Scientist: The target is a YqcC-like domain-containing protein from Litoribrevibacter.

Target sequence: MTNTTSQQYVQIKQLLIDLENELMSLAVWSETPPSPEAFLSQQPFAYDTMTLVEWIQYIFIPKMSELIEMEGPLPSRCGISPMAEEYFKQSGLDISRLMGLLASIDQELGGLAEN

Starting minibinder: SSSSDPNETPEERRRRVRREFDAYVSQVEIFIAFARADNPNLRESFDELEEIARSSREAVEEDPEADEELREEYAEKLRELEEKIRRVRREAFA

Co-folded model of the target and the binder:
Amino acid sequence: MTNTTSQQYVQIKQLLIDLENELMSLAVWSETPPSPEAFLSQQPFAYDTMTLVEWIQYIFIPKMSELIEMEGPLPSRCGISPMAEEYFKQSGLDISRLMGLLASIDQELGGLAEN
Amino acid sequence: SSSSDPNETPEERRRRVRREFDAYVSQVEIFIAFARADNPNLRESFDELEEIARSSREAVEEDPEADEELREEYAEKLRELEEKIRRVRREAFA
Repeated sequence: MTNTTSQQYVQIKQLLIDLENELMSLAVWSETPPSPEAFLSQQPFAYDTMTLVEWIQYIFIPKMSELIEMEGPLPSRCGISPMAEEYFKQSGLDISRLMGLLASIDQELGGLAEN
Repeated sequence: SSSSDPNETPEERRRRVRREFDAYVSQVEIFIAFARADNPNLRESFDELEEIARSSREAVEEDPEADEELREEYAEKLRELEEKIRRVRREAFA
């Protein structure tokens, strides 16, 4: 039995939709998936075979969406924010909204309402 | 090694390596949840997860840019996650 409430699933689902839309708005969305071999990476976030955005786009979002549809156990954190900050460090893009979305996802996944 | 800045201070290197090691831990934590929810492919998902966790621990243990204290700290975190994976796997197939 999971500890995740229906409200948490709804909230995380909306955050994933917003995340997808923000990546499109920043024009970093990839039109072509990585090669099948790229998905075999053993490195964190597959940094040796794909970009962080490709990892979010083709692994994280689809798999999280599957978990939400099944009402399955969600991870307790995703830890993407520090990687995103470093990845976009020299890009010149305004990533403040993206970072806010990633932080909100981590907050919801933590399940620890410190309110 | 993985250094990308020849002027990087030892403190900057340690922070960068810690960030990289945190990414290994975060990935394993995410994938434990993915494996637990993958009912039709549960055995294969756990096989892959165990390989990723072991490989991550070995990468941490072998990283030449980390000091021994940092390697030991994160190797222990990953060993604990490997034990968690084994427990979760036993519960899933019990």

Colleague: Every structure and change in binding here is predicted, not measured.

Scientist: What's the binding outcome of Q27K?

Colleague: A predicted reduction. Gln27, in the binder's first helix, rests on the target's Pro44 and hydrogen-bonds to the backbone of Phe45. Lysine leaves no reliable pose, perhaps because a flexible, charged side chain suits that snug spot poorly.

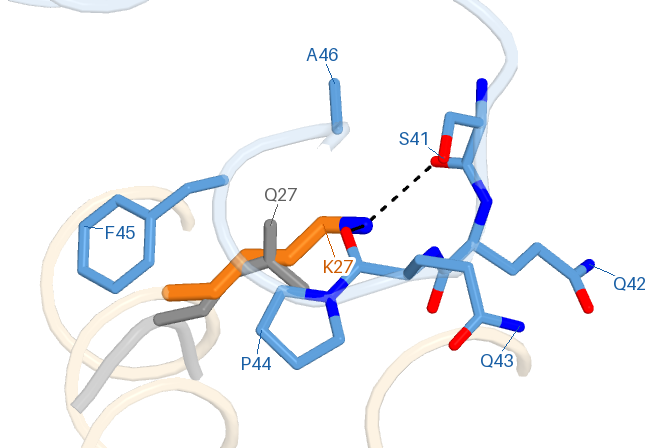
Q27K near target Pro44 and Phe45, with the old side chain gray, the new one orange and target residues blue. Each close-up shows one of several predicted models, with close polar atoms joined by dashes; the text follows the consensus of the predictions, so the two can differ.

Scientist: Does R19N damage the interface?

Colleague: No, binding likely holds. Binder Arg19 forms a salt bridge with target Glu86. Asparagine gives that up but lies against Pro82, while binder Ala23 picks up target Met83, which may compensate. The starting design stays.

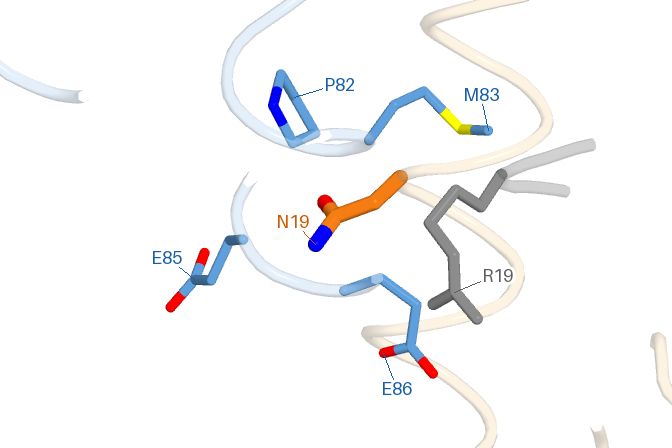
R19N beside target Pro82, Met83 and Glu86.

Scientist: Is S26A a gain or a loss?

Colleague: Seemingly neither. Losing the hydroxyl removes a hydrogen bond to target Arg77, which alanine only grazes, and binder Ile30 slips off target Pro75. That bond looks dispensable, but the swap isn't kept.

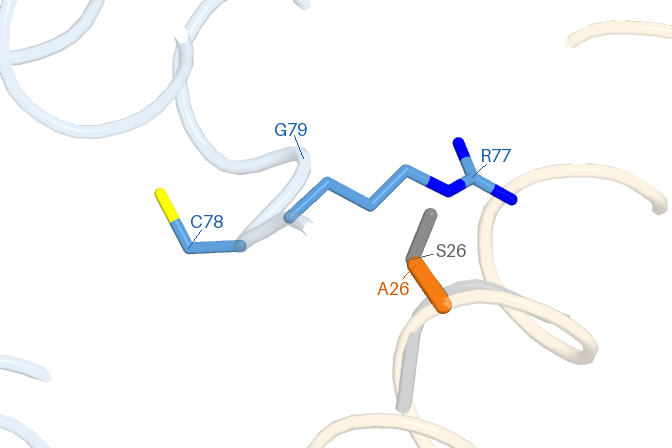
S26A beside target Arg77, Cys78 and Gly79.

Scientist: Could Y24L boost binding?

Colleague: No, it likely reduces it. Binder Tyr24 lies against target Pro44, and with leucine the complex becomes uncertain. A shorter, branched side chain may cover the proline less well.

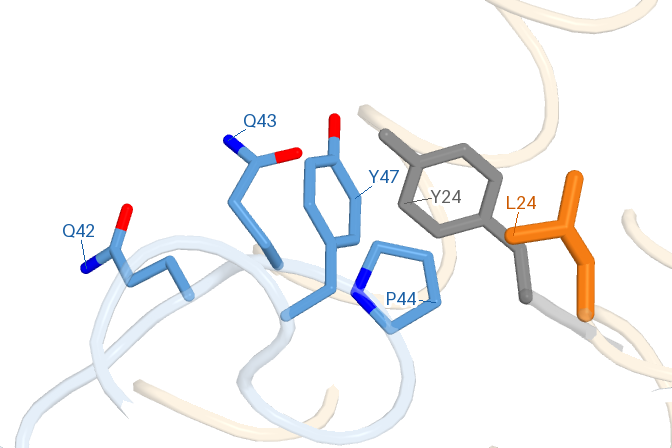
Y24L near target Gln43 and Pro44.

Scientist: What does Q27W do to affinity?

Colleague: It's predicted to lower it. Glutamine's fit against target Pro44 and Phe45 gives way to no dependable arrangement. Tryptophan may simply be too bulky there.

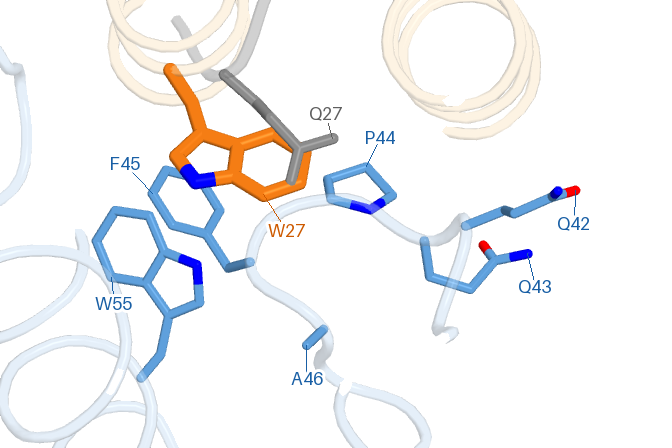
Q27W among target Pro44, Phe45 and Trp55.

Scientist: How does F34I turn out?

Colleague: A reduction in predicted binding. Phe34, further along the binder's first helix, nestles against Lys63, Met64 and Leu67 on a target helix. Isoleucine yields no convincing pose. It is hydrophobic too, but probably lacks the ring's reach and breadth.

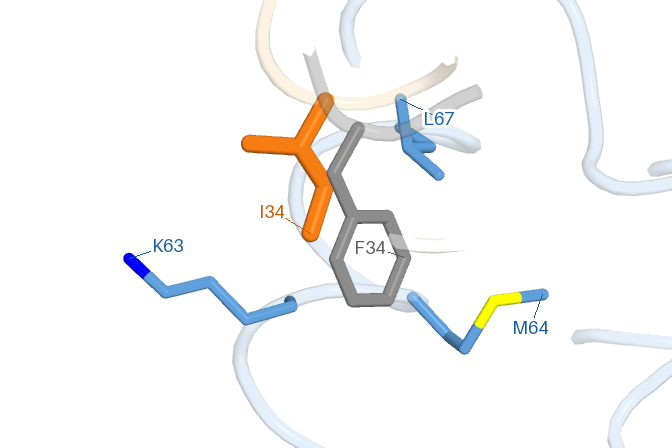
F34I facing target Lys63, Met64 and Leu67.

Scientist: Does A33W+D38K hurt the interface?

Colleague: Yes, binding likely suffers badly. Binder Ala33 sits against target Leu74 and Pro75, while Asp38, in a binder loop, just brushes target Lys63. The variant has no trustworthy pose. Tryptophan could crowd the target's loop and lysine could repel Lys63, but their effects can't be separated.

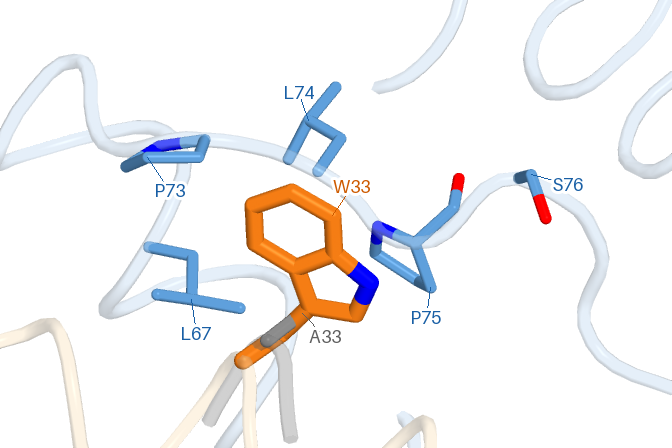
A33W beside target Pro73, Leu74 and Pro75.

Scientist: Gain or loss for R19H+S55V?

Colleague: Seemingly a wash, so it isn't kept. The pose shifts, and His19 trades the salt bridge to target Glu86 for contact with Pro82, while binder Ala23 again meets target Met83. In the binder's second helix, Ser55 skims target Gln42, and valine only skims Gln42 and Gln43.

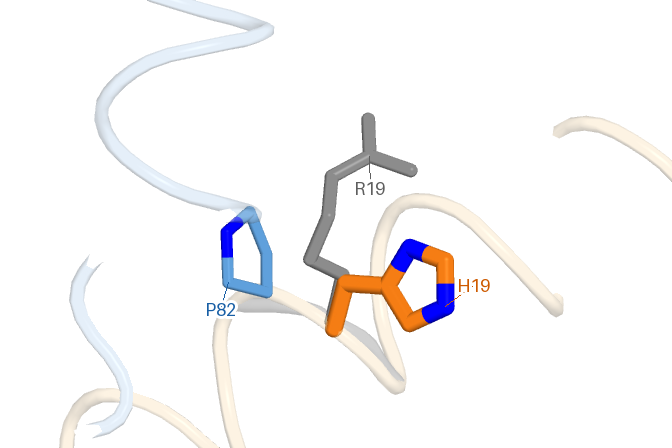
R19H near target Pro82, with the old binder laid onto the new pose.

Scientist: Could A33M strengthen binding?

Colleague: No, it likely weakens it. Alanine tucks against target Leu74 and Pro75, whereas methionine leaves the placement unresolved. Even a flexible side chain seems to need too much room.

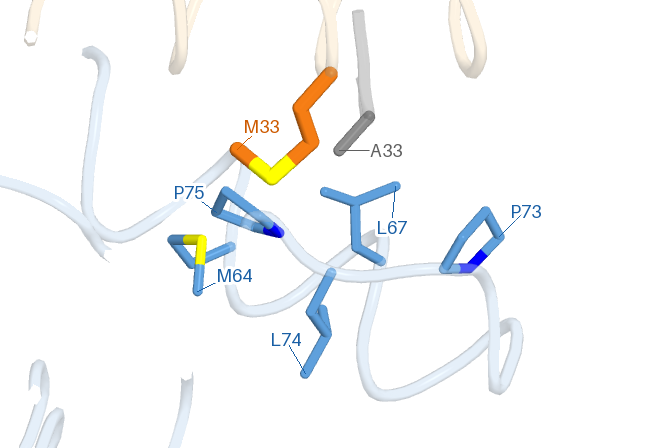
A33M near target Leu67, Leu74 and Pro75.

Scientist: And affinity with S26M+A33Y?

Colleague: It's expected to fall. Methionine can't make serine's hydrogen bond to target Arg77, tyrosine adds bulk facing Leu74 and Pro75, and no clear pose emerges. Crowding at binder position 33 would fit the earlier rounds, though either swap could contribute.

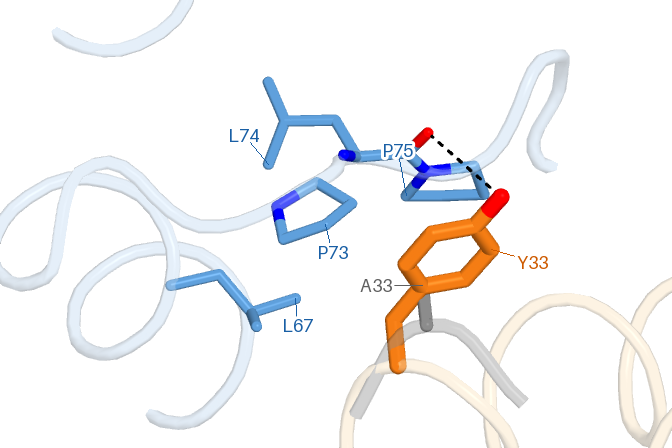
A33Y near target Leu67, Leu74 and Pro75.

Scientist: What's the outcome of F34H?

Colleague: A predicted reduction, with the docking left in doubt. Histidine keeps a ring but is smaller and more polar. Target Met64, Leu67 and the carbon chain of Lys63 apparently prefer a broad, nonpolar partner.

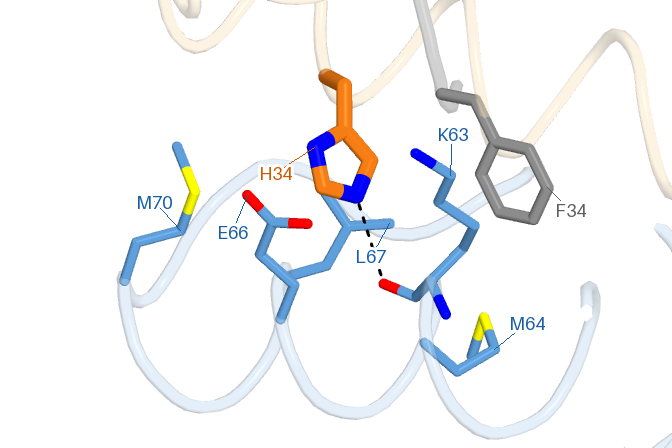
F34H facing target Lys63, Met64 and Leu67.

Scientist: Does Q27H damage the interface?

Colleague: No, it likely benefits binding, and this becomes the best design so far. His27 stays on target Pro44 but loses the hydrogen bond to Phe45's backbone, while binder Arg19 gains target Pro82. A compact ring may suit the proline better than lysine or tryptophan does, though the contacts don't fully explain the gain.

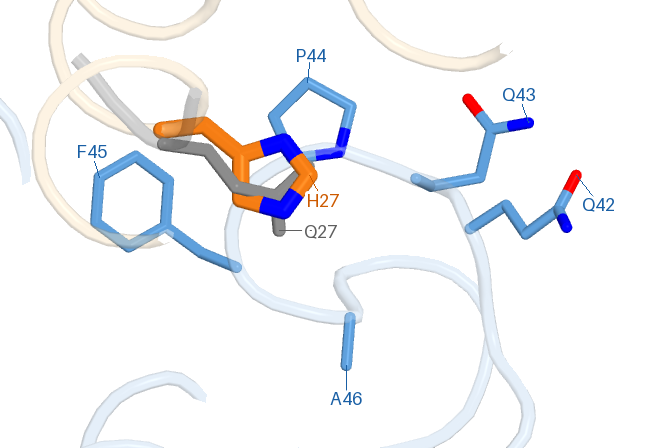
Q27H beside target Pro44 and Phe45.

Scientist: On that design, is Y24I a gain or a loss?

Colleague: Seemingly a large loss. Tyrosine's contact with target Pro44 is replaced by no credible pose. Like leucine, isoleucine may fall short of the proline, and branching next to the backbone is less comfortable in a helix.

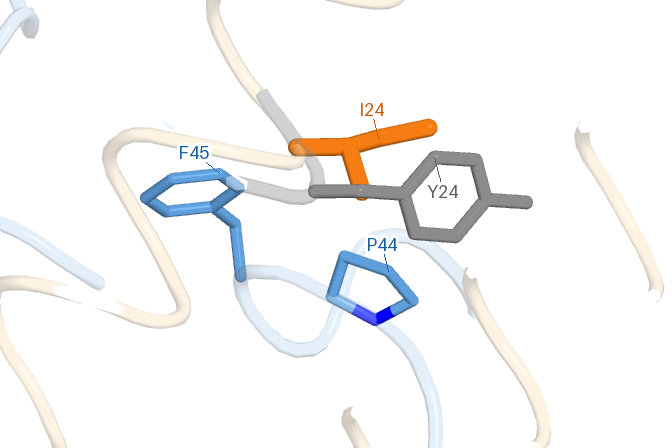
Y24I near target Pro44 and Phe45.

Scientist: Could E29D+R36K boost binding?

Colleague: No, it likely reduces it. Binder Glu29 lies along target Arg77 and forms a salt bridge with it; the shorter aspartate hydrogen-bonds to Ser76 instead. Binder Arg36 rests on target Pro73, which lysine hardly reaches. Both swaps loosen the hold on this loop, so either could be responsible.

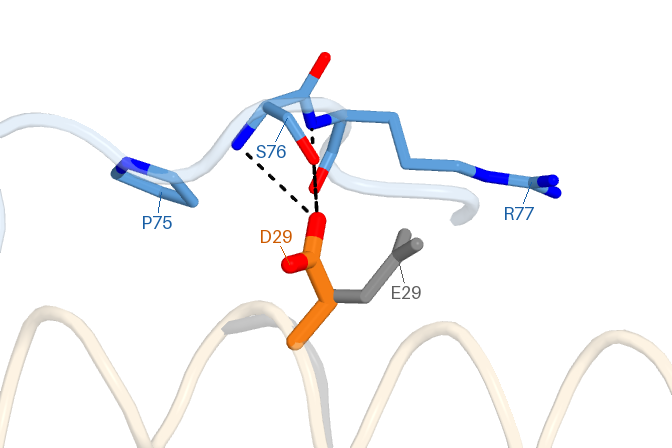
E29D beside target Ser76 and Arg77.

Scientist: What does S56Y do to affinity?

Colleague: It's predicted to raise it. Ser56, in the binder's second helix, has no lasting contact with the target. Tyrosine reaches across, hydrogen-bonding to the backbone of target Gln42 and lying against Pro44, which binder Ala23 now meets too. Its ring and hydroxyl seem well matched to that loop. It joins His27 in the best design so far.

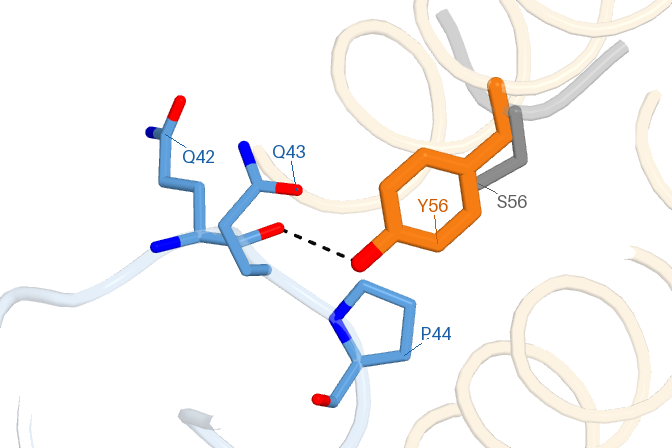
S56Y beside target Gln42, Gln43 and Pro44.

Scientist: What comes of A37L?

Colleague: A large predicted reduction. Binder Ala37 touches target Leu67, and leucine spreads across Glu66, Leu67 and Met70. Binder Ile30 also gains target Trp55, and binder Asp38 forms a salt bridge with Lys63. But binder Ala23, Ala33 and Tyr56 lose, respectively, target Pro44, Leu74 and the hydrogen bond to Gln42. The extra bulk may pry the rest of the interface loose.

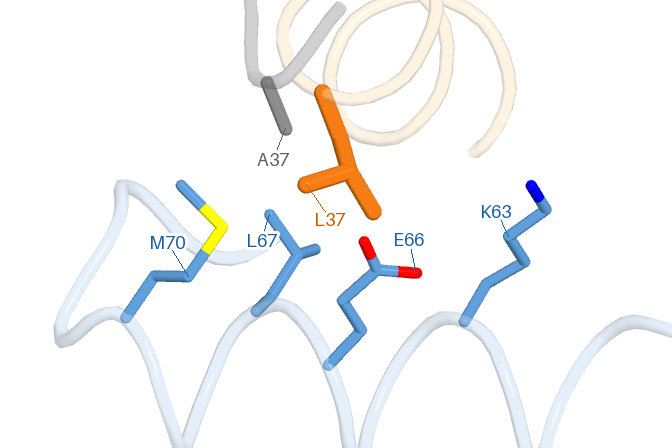
A37L against target Glu66, Leu67 and Met70.

Scientist: Does Y24R+I30L harm the interface?

Colleague: No, it likely helps, and both swaps enter the best design so far. Arg24 keeps the contact with target Pro44, plausibly through its long side chain. Ile30 touches target Phe45 and Cys78, whereas Leu30 settles among Trp55, Phe60, Pro75 and Cys78, a hydrophobic patch suited to leucine. Binder Asp22 gains a salt bridge to target Arg77, while Glu29 no longer lies along that arginine. Neither swap can be credited alone.

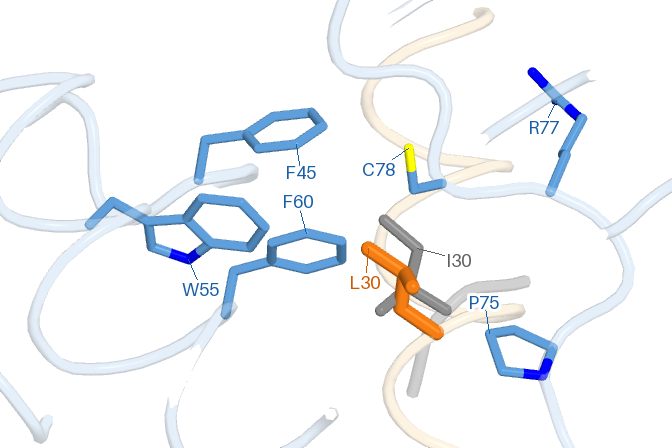
I30L among target Phe45, Trp55, Phe60, Pro75 and Cys78.

Scientist: Is F21D a gain or a loss?

Colleague: Seemingly a large loss. Neither residue at this first-helix position steadily touches the target, yet the pose moves. Binder Arg19 loses target Pro82 and Glu86, salt bridge included, although binder Ser26, His27 and Phe34 gain packing against target Arg77, Phe45 and Phe60, respectively. Phe21 may support the binder's own fold, which a charge could disturb.

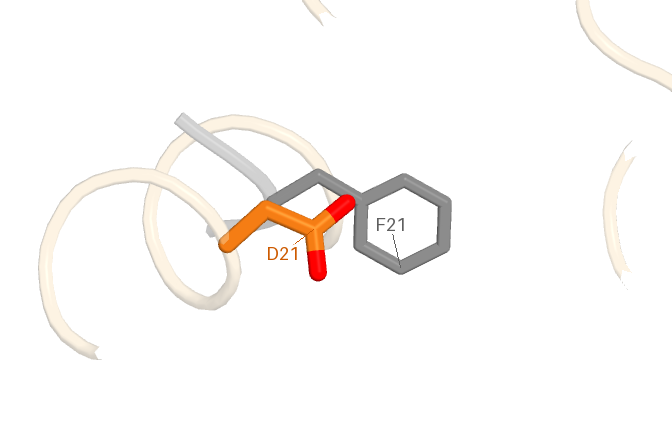
F21D with the old binder laid onto the new pose and no target residue close enough to draw.

Scientist: Which design is best overall?

Colleague: The one with Y24R+Q27H+I30L+S56Y. It's predicted to bind far better than the start, with a confidently modelled interface.

Final sequence: SSSSDPNETPEERRRRVRREFDARVSHVELFIAFARADNPNLRESFDELEEIARSYREAVEEDPEADEELREEYAEKLRELEEKIRRVRREAFA

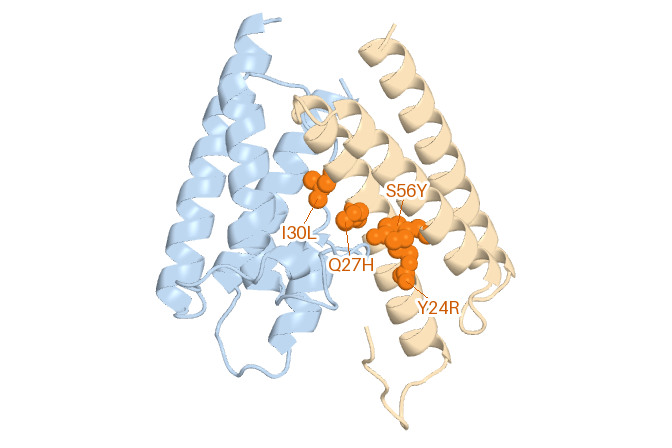
The final complex, with the target pale blue, the binder pale orange and side chains that differ from the start as orange spheres.

Scientist: So what does this target want from a binder?

Colleague: The predictions favor surrounding target Pro44 with a compact histidine at binder position 27, a tyrosine at 56 that also bonds to Gln42's backbone, and a long side chain at 24, tyrosine or arginine. They favor phenylalanine at 34 against target Lys63, Met64 and Leu67, and leucine at 30 against Trp55 and Phe60, though that leucine appears only together with Arg24. Binder Asp22 and Glu29 supply negative charge for target Arg77, while positions 19 and 26 seem more forgiving.

The predictions argue against anything larger than alanine at 33 or 37, leucine or isoleucine at 24, lysine or tryptophan at 27, and smaller side chains at 34. They also discourage shortening 29 and 36 together, or replacing Phe21 with aspartate, even though it makes no steady contact with the target.